Q: What is the target?

A: It is YciE, a ferritin-like metal-binding protein from Chryseolinea, or possibly one domain of it. The binder is a nanobody.

Q: These are the starting sequences.

Target: MKYNINSLEEALVVELGTLYQAEAKLKEGLSKMTAIIHSARLRDILKRYLESCDPKRTKIDRVFSYLNREPRSCHTHVVDELINELYNRVQYAHDPAVLDHVFVGELLRISQYKASAYEASLNYVETLGLETPAALLETIVHWEKNNERELLELFFHEWTEERVLL

Nanobody: QVQLVESGGGSAQPGGSLRLSCAVSGSIDNLLRVGWFRQAPGKQRELVARILVPVDNANYADSVKGRFTISRDNGWNTVYLQSNSLKPEDSAVYYCNVETRNRAANRIDSYWGQGTQVTVSS

The two are predicted to dock like this:
Amino acid sequence: MKYNINSLEEALVVELGTLYQAEAKLKEGLSKMTAIIHSARLRDILKRYLESCDPKRTKIDRVFSYLNREPRSCHTHVVDELINELYNRVQYAHDPAVLDHVFVGELLRISQYKASAYEASLNYVETLGLETPAALLETIVHWEKNNERELLELFFHEWTEERVLL
Amino acid sequence: QVQLVESGGGSAQPGGSLRLSCAVSGSIDNLLRVGWFRQAPGKQRELVARILVPVDNANYADSVKGRFTISRDNGWNTVYLQSNSLKPEDSAVYYCNVETRNRAANRIDSYWGQGTQVTVSS
């Protein structure tokens, strides 16, 4: 796969093409993790996050339609490695509470990566003056930021008050 | 309770192959991890290969990557270790290990087989 990034439109196409594939890989890669994690609240957050993957892909398709472009097959090296690291870290966690903490830490990294990438895409469409694509991407950015907020609240507020040093 | 019975151990020449099997019976509805460990005389037990069951993802010790393959049947009633390109340093007692999630007790339970000897001639 070759890229030429000589314009903001090409930067947008590459970024959204990568995110398009990443959403599918994330849904597939994490769909059964509810069987592993202990916290009911974390399971609910994960389920809702994965359920949002297909709506995000639909909005990306709409942006490509506005550009009169097709999504290309793109490498997803960053998301692939983040998912693999999540699997590896979970393999070494033997205590249920520790496993949940490790999972949230890795899921937060995935969420923050995607949020940053969608924000870059939003900047590109705004700079290009594309109002309908901007509205579509603003919605996705809001969803990613809300997921990040839920994870941070769980991680730094709810669990910190219950944490006991070993 | 989970019961584990290993088989397939024995002697091999360097470069040879052995296929280890672990029959898994009992309460297997909540399998978390299944795998193989080994212990050579005077050494600590070490991980060889393990599957994170819900996502069917295999992890290997660096010393066996590319030579050993962990697998299972569709029902998770048998776990296999295909051990190729065997070396003298692979000689050890190989143990099957299964971990299950006990949600009621908020615990991960670990079960071990009795082990099967693998001996690779030097």

Where is the site?

A: It spans two helical stretches and adjoining loops, around target Ile36 and Gln91. Numbering is sequential along each chain, with no antibody scheme. All structures and outcomes here are computed, with no measured affinity behind them.

Q: Each trial alters the baseline, the best nanobody so far. The first swaps valine 55 to alanine in CDR2, plus arginine 101 to lysine and isoleucine 108 to threonine in CDR3. The originals touch target Tyr87, His38 and His94, respectively. What happens?

A: The variant ranks lower and has no reliable pose. All three side chains shrink, which may cost packing.

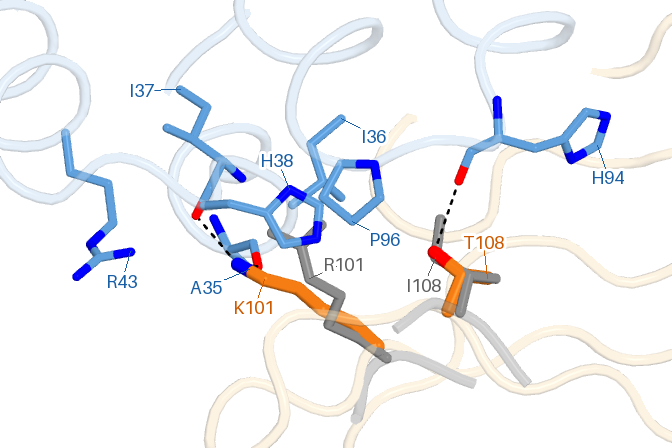
Arginine 101 to lysine and isoleucine 108 to threonine near target His38 and His94, with old side chains gray, new ones orange and target residues blue. These views use one predicted model apiece and draw its polar contacts as dashes; the text goes by what most predictions agree on, which may be fewer bonds.

Q: What about arginine 33 to lysine in CDR1 and arginine 50 to leucine in CDR2? Arg33 hydrogen-bonds to the target backbone at Val90 and Ala93, and Arg50 at Gln91.

A: The ranking hardly moves, so the baseline stays. Lys33 keeps both bonds and adds one to Gln91's backbone, while Leu50 only grazes Gln91. Lysine's extra bond, and another from binder Asn59 to Gln91, may offset the lost bond and reduced packing against target Ile36.

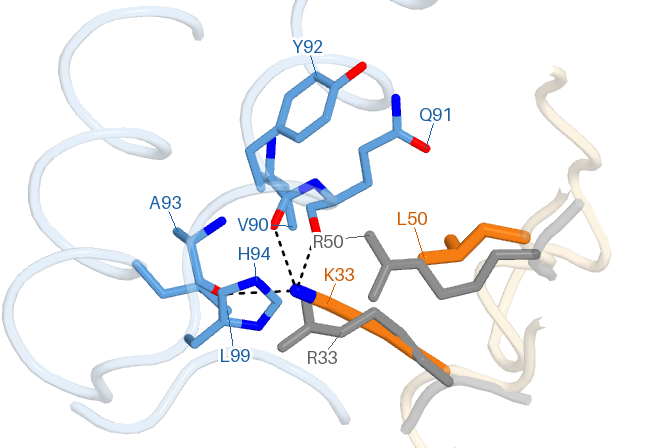
Arginine 33 to lysine and arginine 50 to leucine beside target Val90, Gln91 and Ala93.

Q: And arginine 50 to lysine with asparagine 106 to glutamine? Arg50 bonds to target Gln91, and Asn106, in CDR3, to His38.

A: This is a poorer predicted binder, with uncertain placement. Both swaps keep similar chemistry, so altered reach may matter.

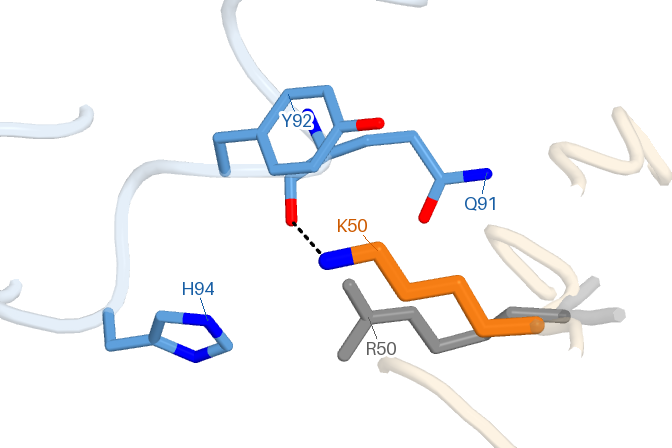
Arginine 50 to lysine near target Gln91 and His94.

Q: Next come asparagine 30 to arginine in CDR1 and arginine 103 to glutamine in CDR3. Asn30 has no steady contact; Arg103 bonds to the backbone of target Thr34, Ala35 and Ile37, close to Arg43.

A: The pair is predicted to strengthen binding and becomes the baseline. Arg30 rests against target Ala35, while Gln103 makes no lasting contact. Relieving repulsion from the positive Arg43 may outweigh the lost bonds, though neither swap is tested alone.

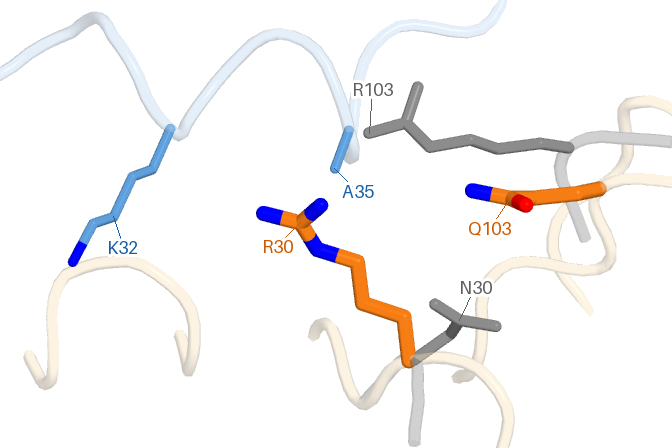
Asparagine 30 to arginine and arginine 103 to glutamine with target Lys32 and Ala35, the old binder laid onto the new pose.

Q: How about arginine 33 to lysine, asparagine 57 to arginine in CDR2, and asparagine 106 to threonine? On the target, Arg33 contacts Ile36, Val90 and Ala93, Asn57 meets Tyr87 and Gln91, and Asn106 now bonds to Arg43.

A: The design ranks far lower, without a trustworthy pose. Lys33 is tolerated in the second trial, which casts some suspicion on the other swaps.

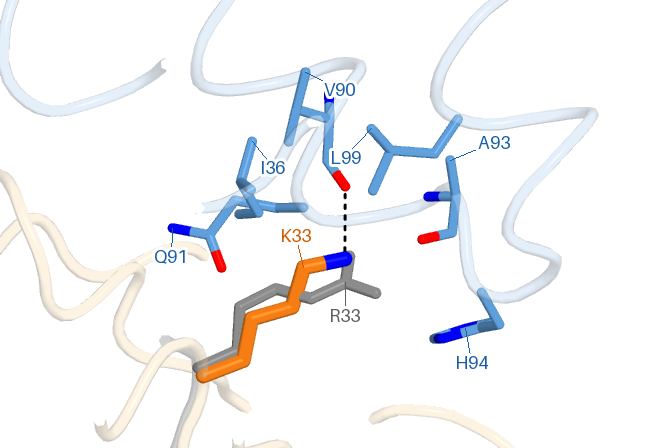
Arginine 33 to lysine near target Ile36, Val90 and Ala93.

Q: Suppose the swaps are arginine 33 to tyrosine and valine 55 to glutamine. Arg33 has those same contacts, and Val55 lies against target Met33 and Tyr87.

A: They are predicted to weaken binding greatly, and no dependable pose emerges. Tyrosine may fail to reproduce arginine's backbone bonds, and polar glutamine may suit the hydrophobic patch poorly.

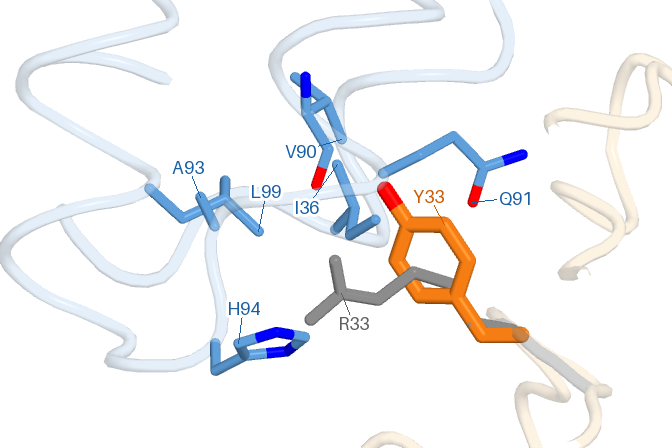
Arginine 33 to tyrosine near target Val90 and Ala93, the variant laid onto the earlier pose.

Q: What of isoleucine 51 to arginine and asparagine 59 to arginine, both in CDR2? Ile51 brushes target Gln91, and Asn59 sits against it.

A: The result is a much poorer predicted binder whose position is unresolved. Two long, positive side chains near binder Arg50 could crowd or repel one another.

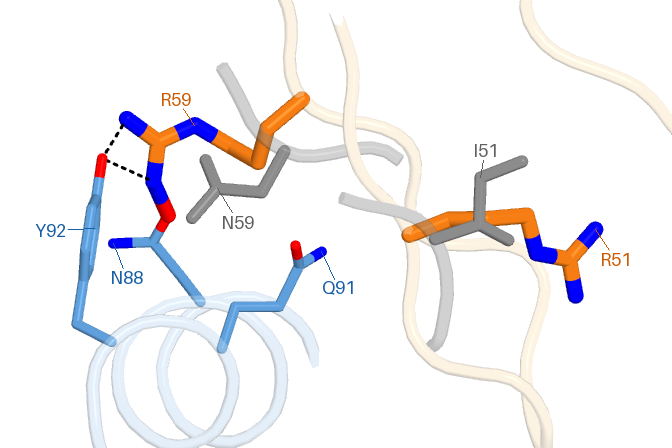
Isoleucine 51 to arginine and asparagine 59 to arginine near target Asn88, Gln91 and Tyr92.

Q: And isoleucine 51 to glutamine with valine 55 to threonine? Ile51 skims target Gln91, while Val55 covers Met33 and Tyr87.

A: This too ranks far lower, with no convincing pose. Both swaps add polarity, perhaps disturbing the loop's own packing or its hydrophobic contact with the target.

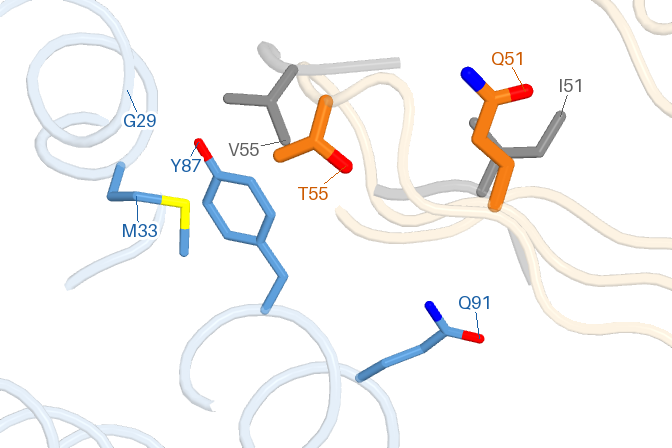
Isoleucine 51 to glutamine and valine 55 to threonine near target Met33, Tyr87 and Gln91.

Q: Now take arginine 30 to histidine, arginine 33 to isoleucine and arginine 50 to glutamine. On the target, Arg30 touches Ala35, Arg33 contacts Ile36, Val90 and Ala93, and Arg50 bonds to Gln91 and His94.

A: Predicted binding weakens sharply, leaving the pose in doubt. Isoleucine's side chain cannot hydrogen-bond, so losing Arg33's backbone grip is one plausible cause.

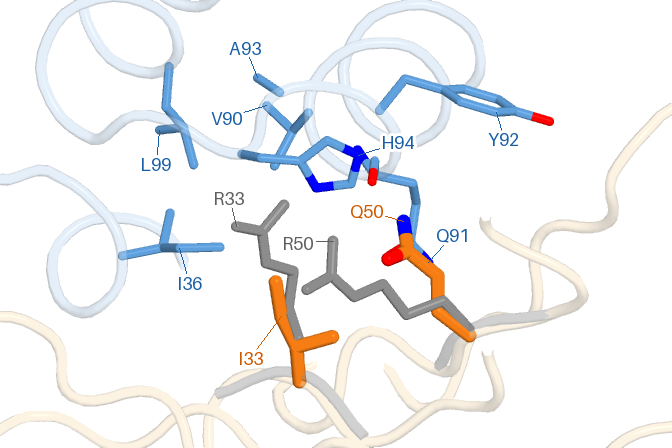
Arginine 33 to isoleucine and arginine 50 to glutamine near target Val90, Gln91 and Ala93, the variant laid onto the earlier pose.

Q: What about isoleucine 51 to leucine, asparagine 59 to leucine and asparagine 106 to glycine? Ile51 grazes target Gln91, Asn59 leans on it, and Asn106 bonds to Arg43.

A: The variant ranks about level, and the baseline stands. Leu51 still grazes Gln91, Leu59 meets Gln91 and Tyr92, and Gly106 only brushes target His38 and Pro96. Added packing may balance the lost bond.

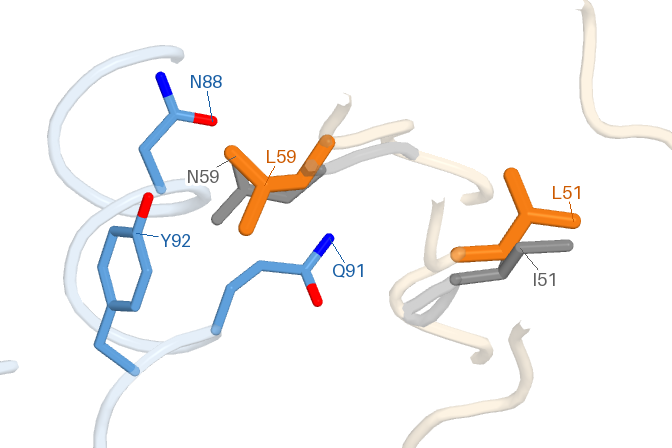
Isoleucine 51 to leucine and asparagine 59 to leucine beside target Gln91 and Tyr92.

Q: And proline 54 to leucine in CDR2, valine 55 to alanine and isoleucine 108 to tyrosine? Pro54 touches target Lys32, Val55 touches Met33 and Tyr87, and Ile108 skims Ile36.

A: Together they give a far poorer predicted binder that cannot be placed reliably. Losing proline may loosen the loop, while alanine offers less hydrophobic surface.

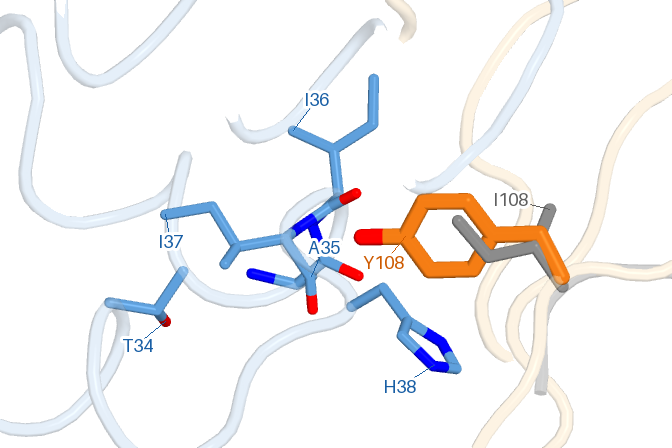
Isoleucine 108 to tyrosine near target Ile36 and His38, the variant laid onto the earlier pose.

Q: How do leucine 52 to tyrosine in CDR2 and arginine 101 to leucine fare? Leu52 nestles among target Met33, Tyr87 and Val90; Arg101 bonds to the backbone of Ala35 and Ile37, near Arg43.

A: They rank much lower, with an uncertain pose. Tyrosine may be too bulky for that hydrophobic spot, though the two effects cannot be separated.

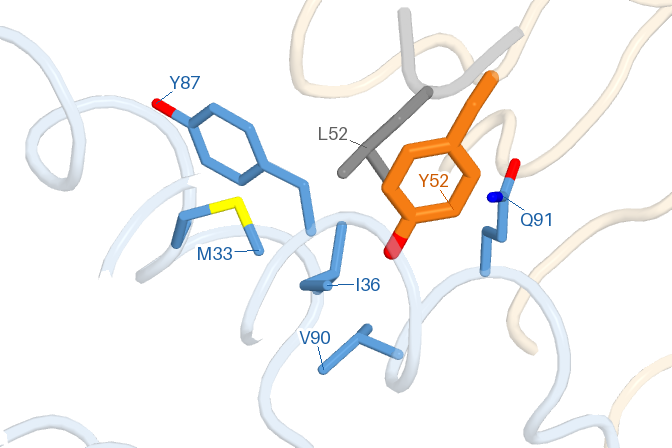
Leucine 52 to tyrosine among target Met33, Tyr87 and Val90.

Q: Consider leucine 32 to methionine in CDR1 and asparagine 57 to phenylalanine. Leu32 contacts target Ala35 and Ile36; Asn57 touches Tyr87 and bonds through its own backbone to Gln91.

A: This is a better predicted binder, and both swaps carry forward. Met32 retains Ile36, while Phe57 keeps the backbone bond and spreads across target Asn84, Tyr87 and Asn88. The ring's broader coverage of the helix plausibly contributes.

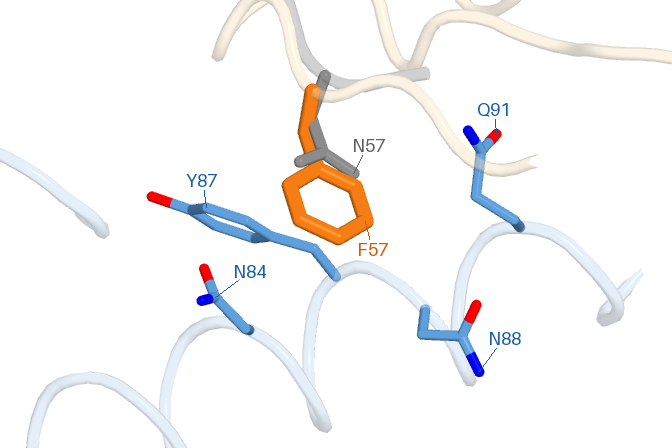
Asparagine 57 to phenylalanine beside target Asn84, Tyr87, Asn88 and Gln91.

Q: What about isoleucine 28 to leucine in CDR1, valine 53 to alanine in CDR2, and arginine 101 to leucine? The first two lack steady contacts, and Arg101 now lies against target Ile36 and His38.

A: The trio ranks higher and becomes the baseline. Leu28 and Ala53 still make no regular contact, Leu101 meets target Ile36 and Pro96, and binder Arg30 gains backbone bonds to Ala35 and Ile37 despite nearing Arg43. Leucine may suit its nonpolar neighbours, suggesting that its earlier setback reflects Tyr52 or the different baseline.

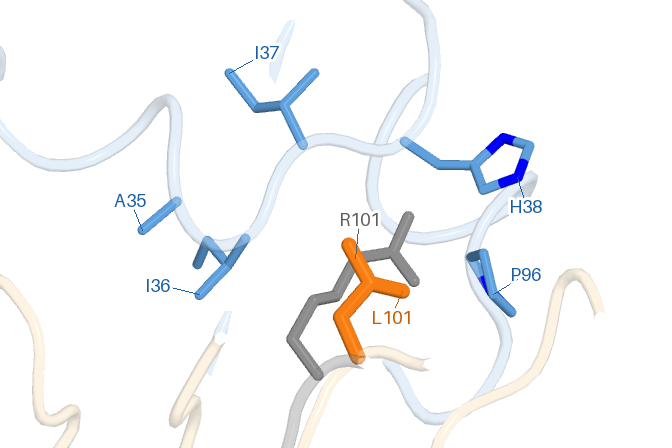
Arginine 101 to leucine near target Ile36, His38 and Pro96.

Q: And arginine 50 to lysine, proline 54 to alanine and valine 55 to threonine? Arg50 bonds to target Gln91's backbone, Pro54 touches Lys32 and Ile36, and Val55 touches Met33 and Tyr87.

A: These are predicted to weaken binding greatly. Lys50 contacts Gln91 but loses the bond to its backbone, Ala54 trades Ile36 for Met33, and Thr55 keeps only Tyr87. A looser, more polar loop may fit less well.

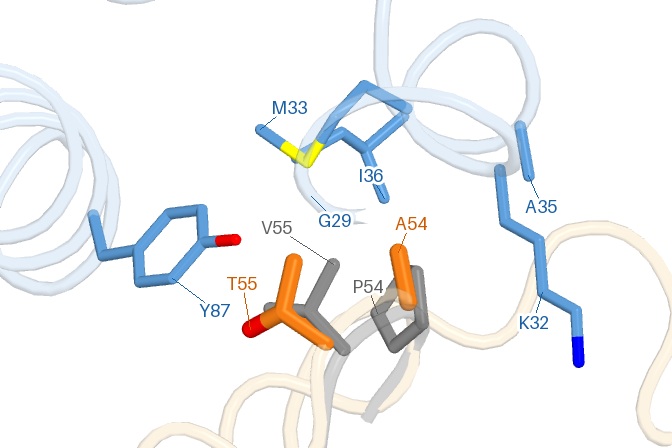
Proline 54 to alanine and valine 55 to threonine near target Lys32, Met33, Ile36 and Tyr87.

Q: Which design is best overall?

A: The baseline from trial fourteen ranks far higher than the start, with a confidently modelled interface. It carries Leu28, Arg30, Met32, Ala53, Phe57, Leu101 and Gln103.

Its sequence: QVQLVESGGGSAQPGGSLRLSCAVSGSLDRLMRVGWFRQAPGKQRELVARILAPVDFANYADSVKGRFTISRDNGWNTVYLQSNSLKPEDSAVYYCNVETLNQAANRIDSYWGQGTQVTVSS

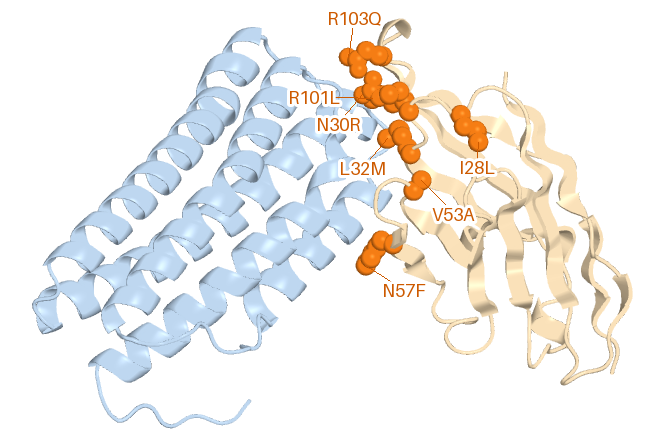
The final complex, target pale blue and binder pale orange, with side chains that differ from the start as orange spheres.

Q: What does this target want from a binder?

A: The predictions favor hydrophobic side chains: Leu52 and Val55 against target Met33 and Tyr87, Met32, Pro54 and Leu101 around Ile36, Ile108 by Pro96, and aromatic Phe57 along the helix. They also favor long hydrogen-bond donors, with binder Arg30 reaching the target backbone at Ala35 and Ile37, Arg33 at Val90 and Ala93, and Arg50 at Gln91. Neutral Gln103 bonds to target His38 and Arg43 in the final model.

Designs rank lower when binder position 55 becomes smaller or polar, 51 polar or charged, 52 bulkier, 54 loses proline, or 33 holds neither arginine nor lysine. These swaps always come in groups, so each is only a suspect.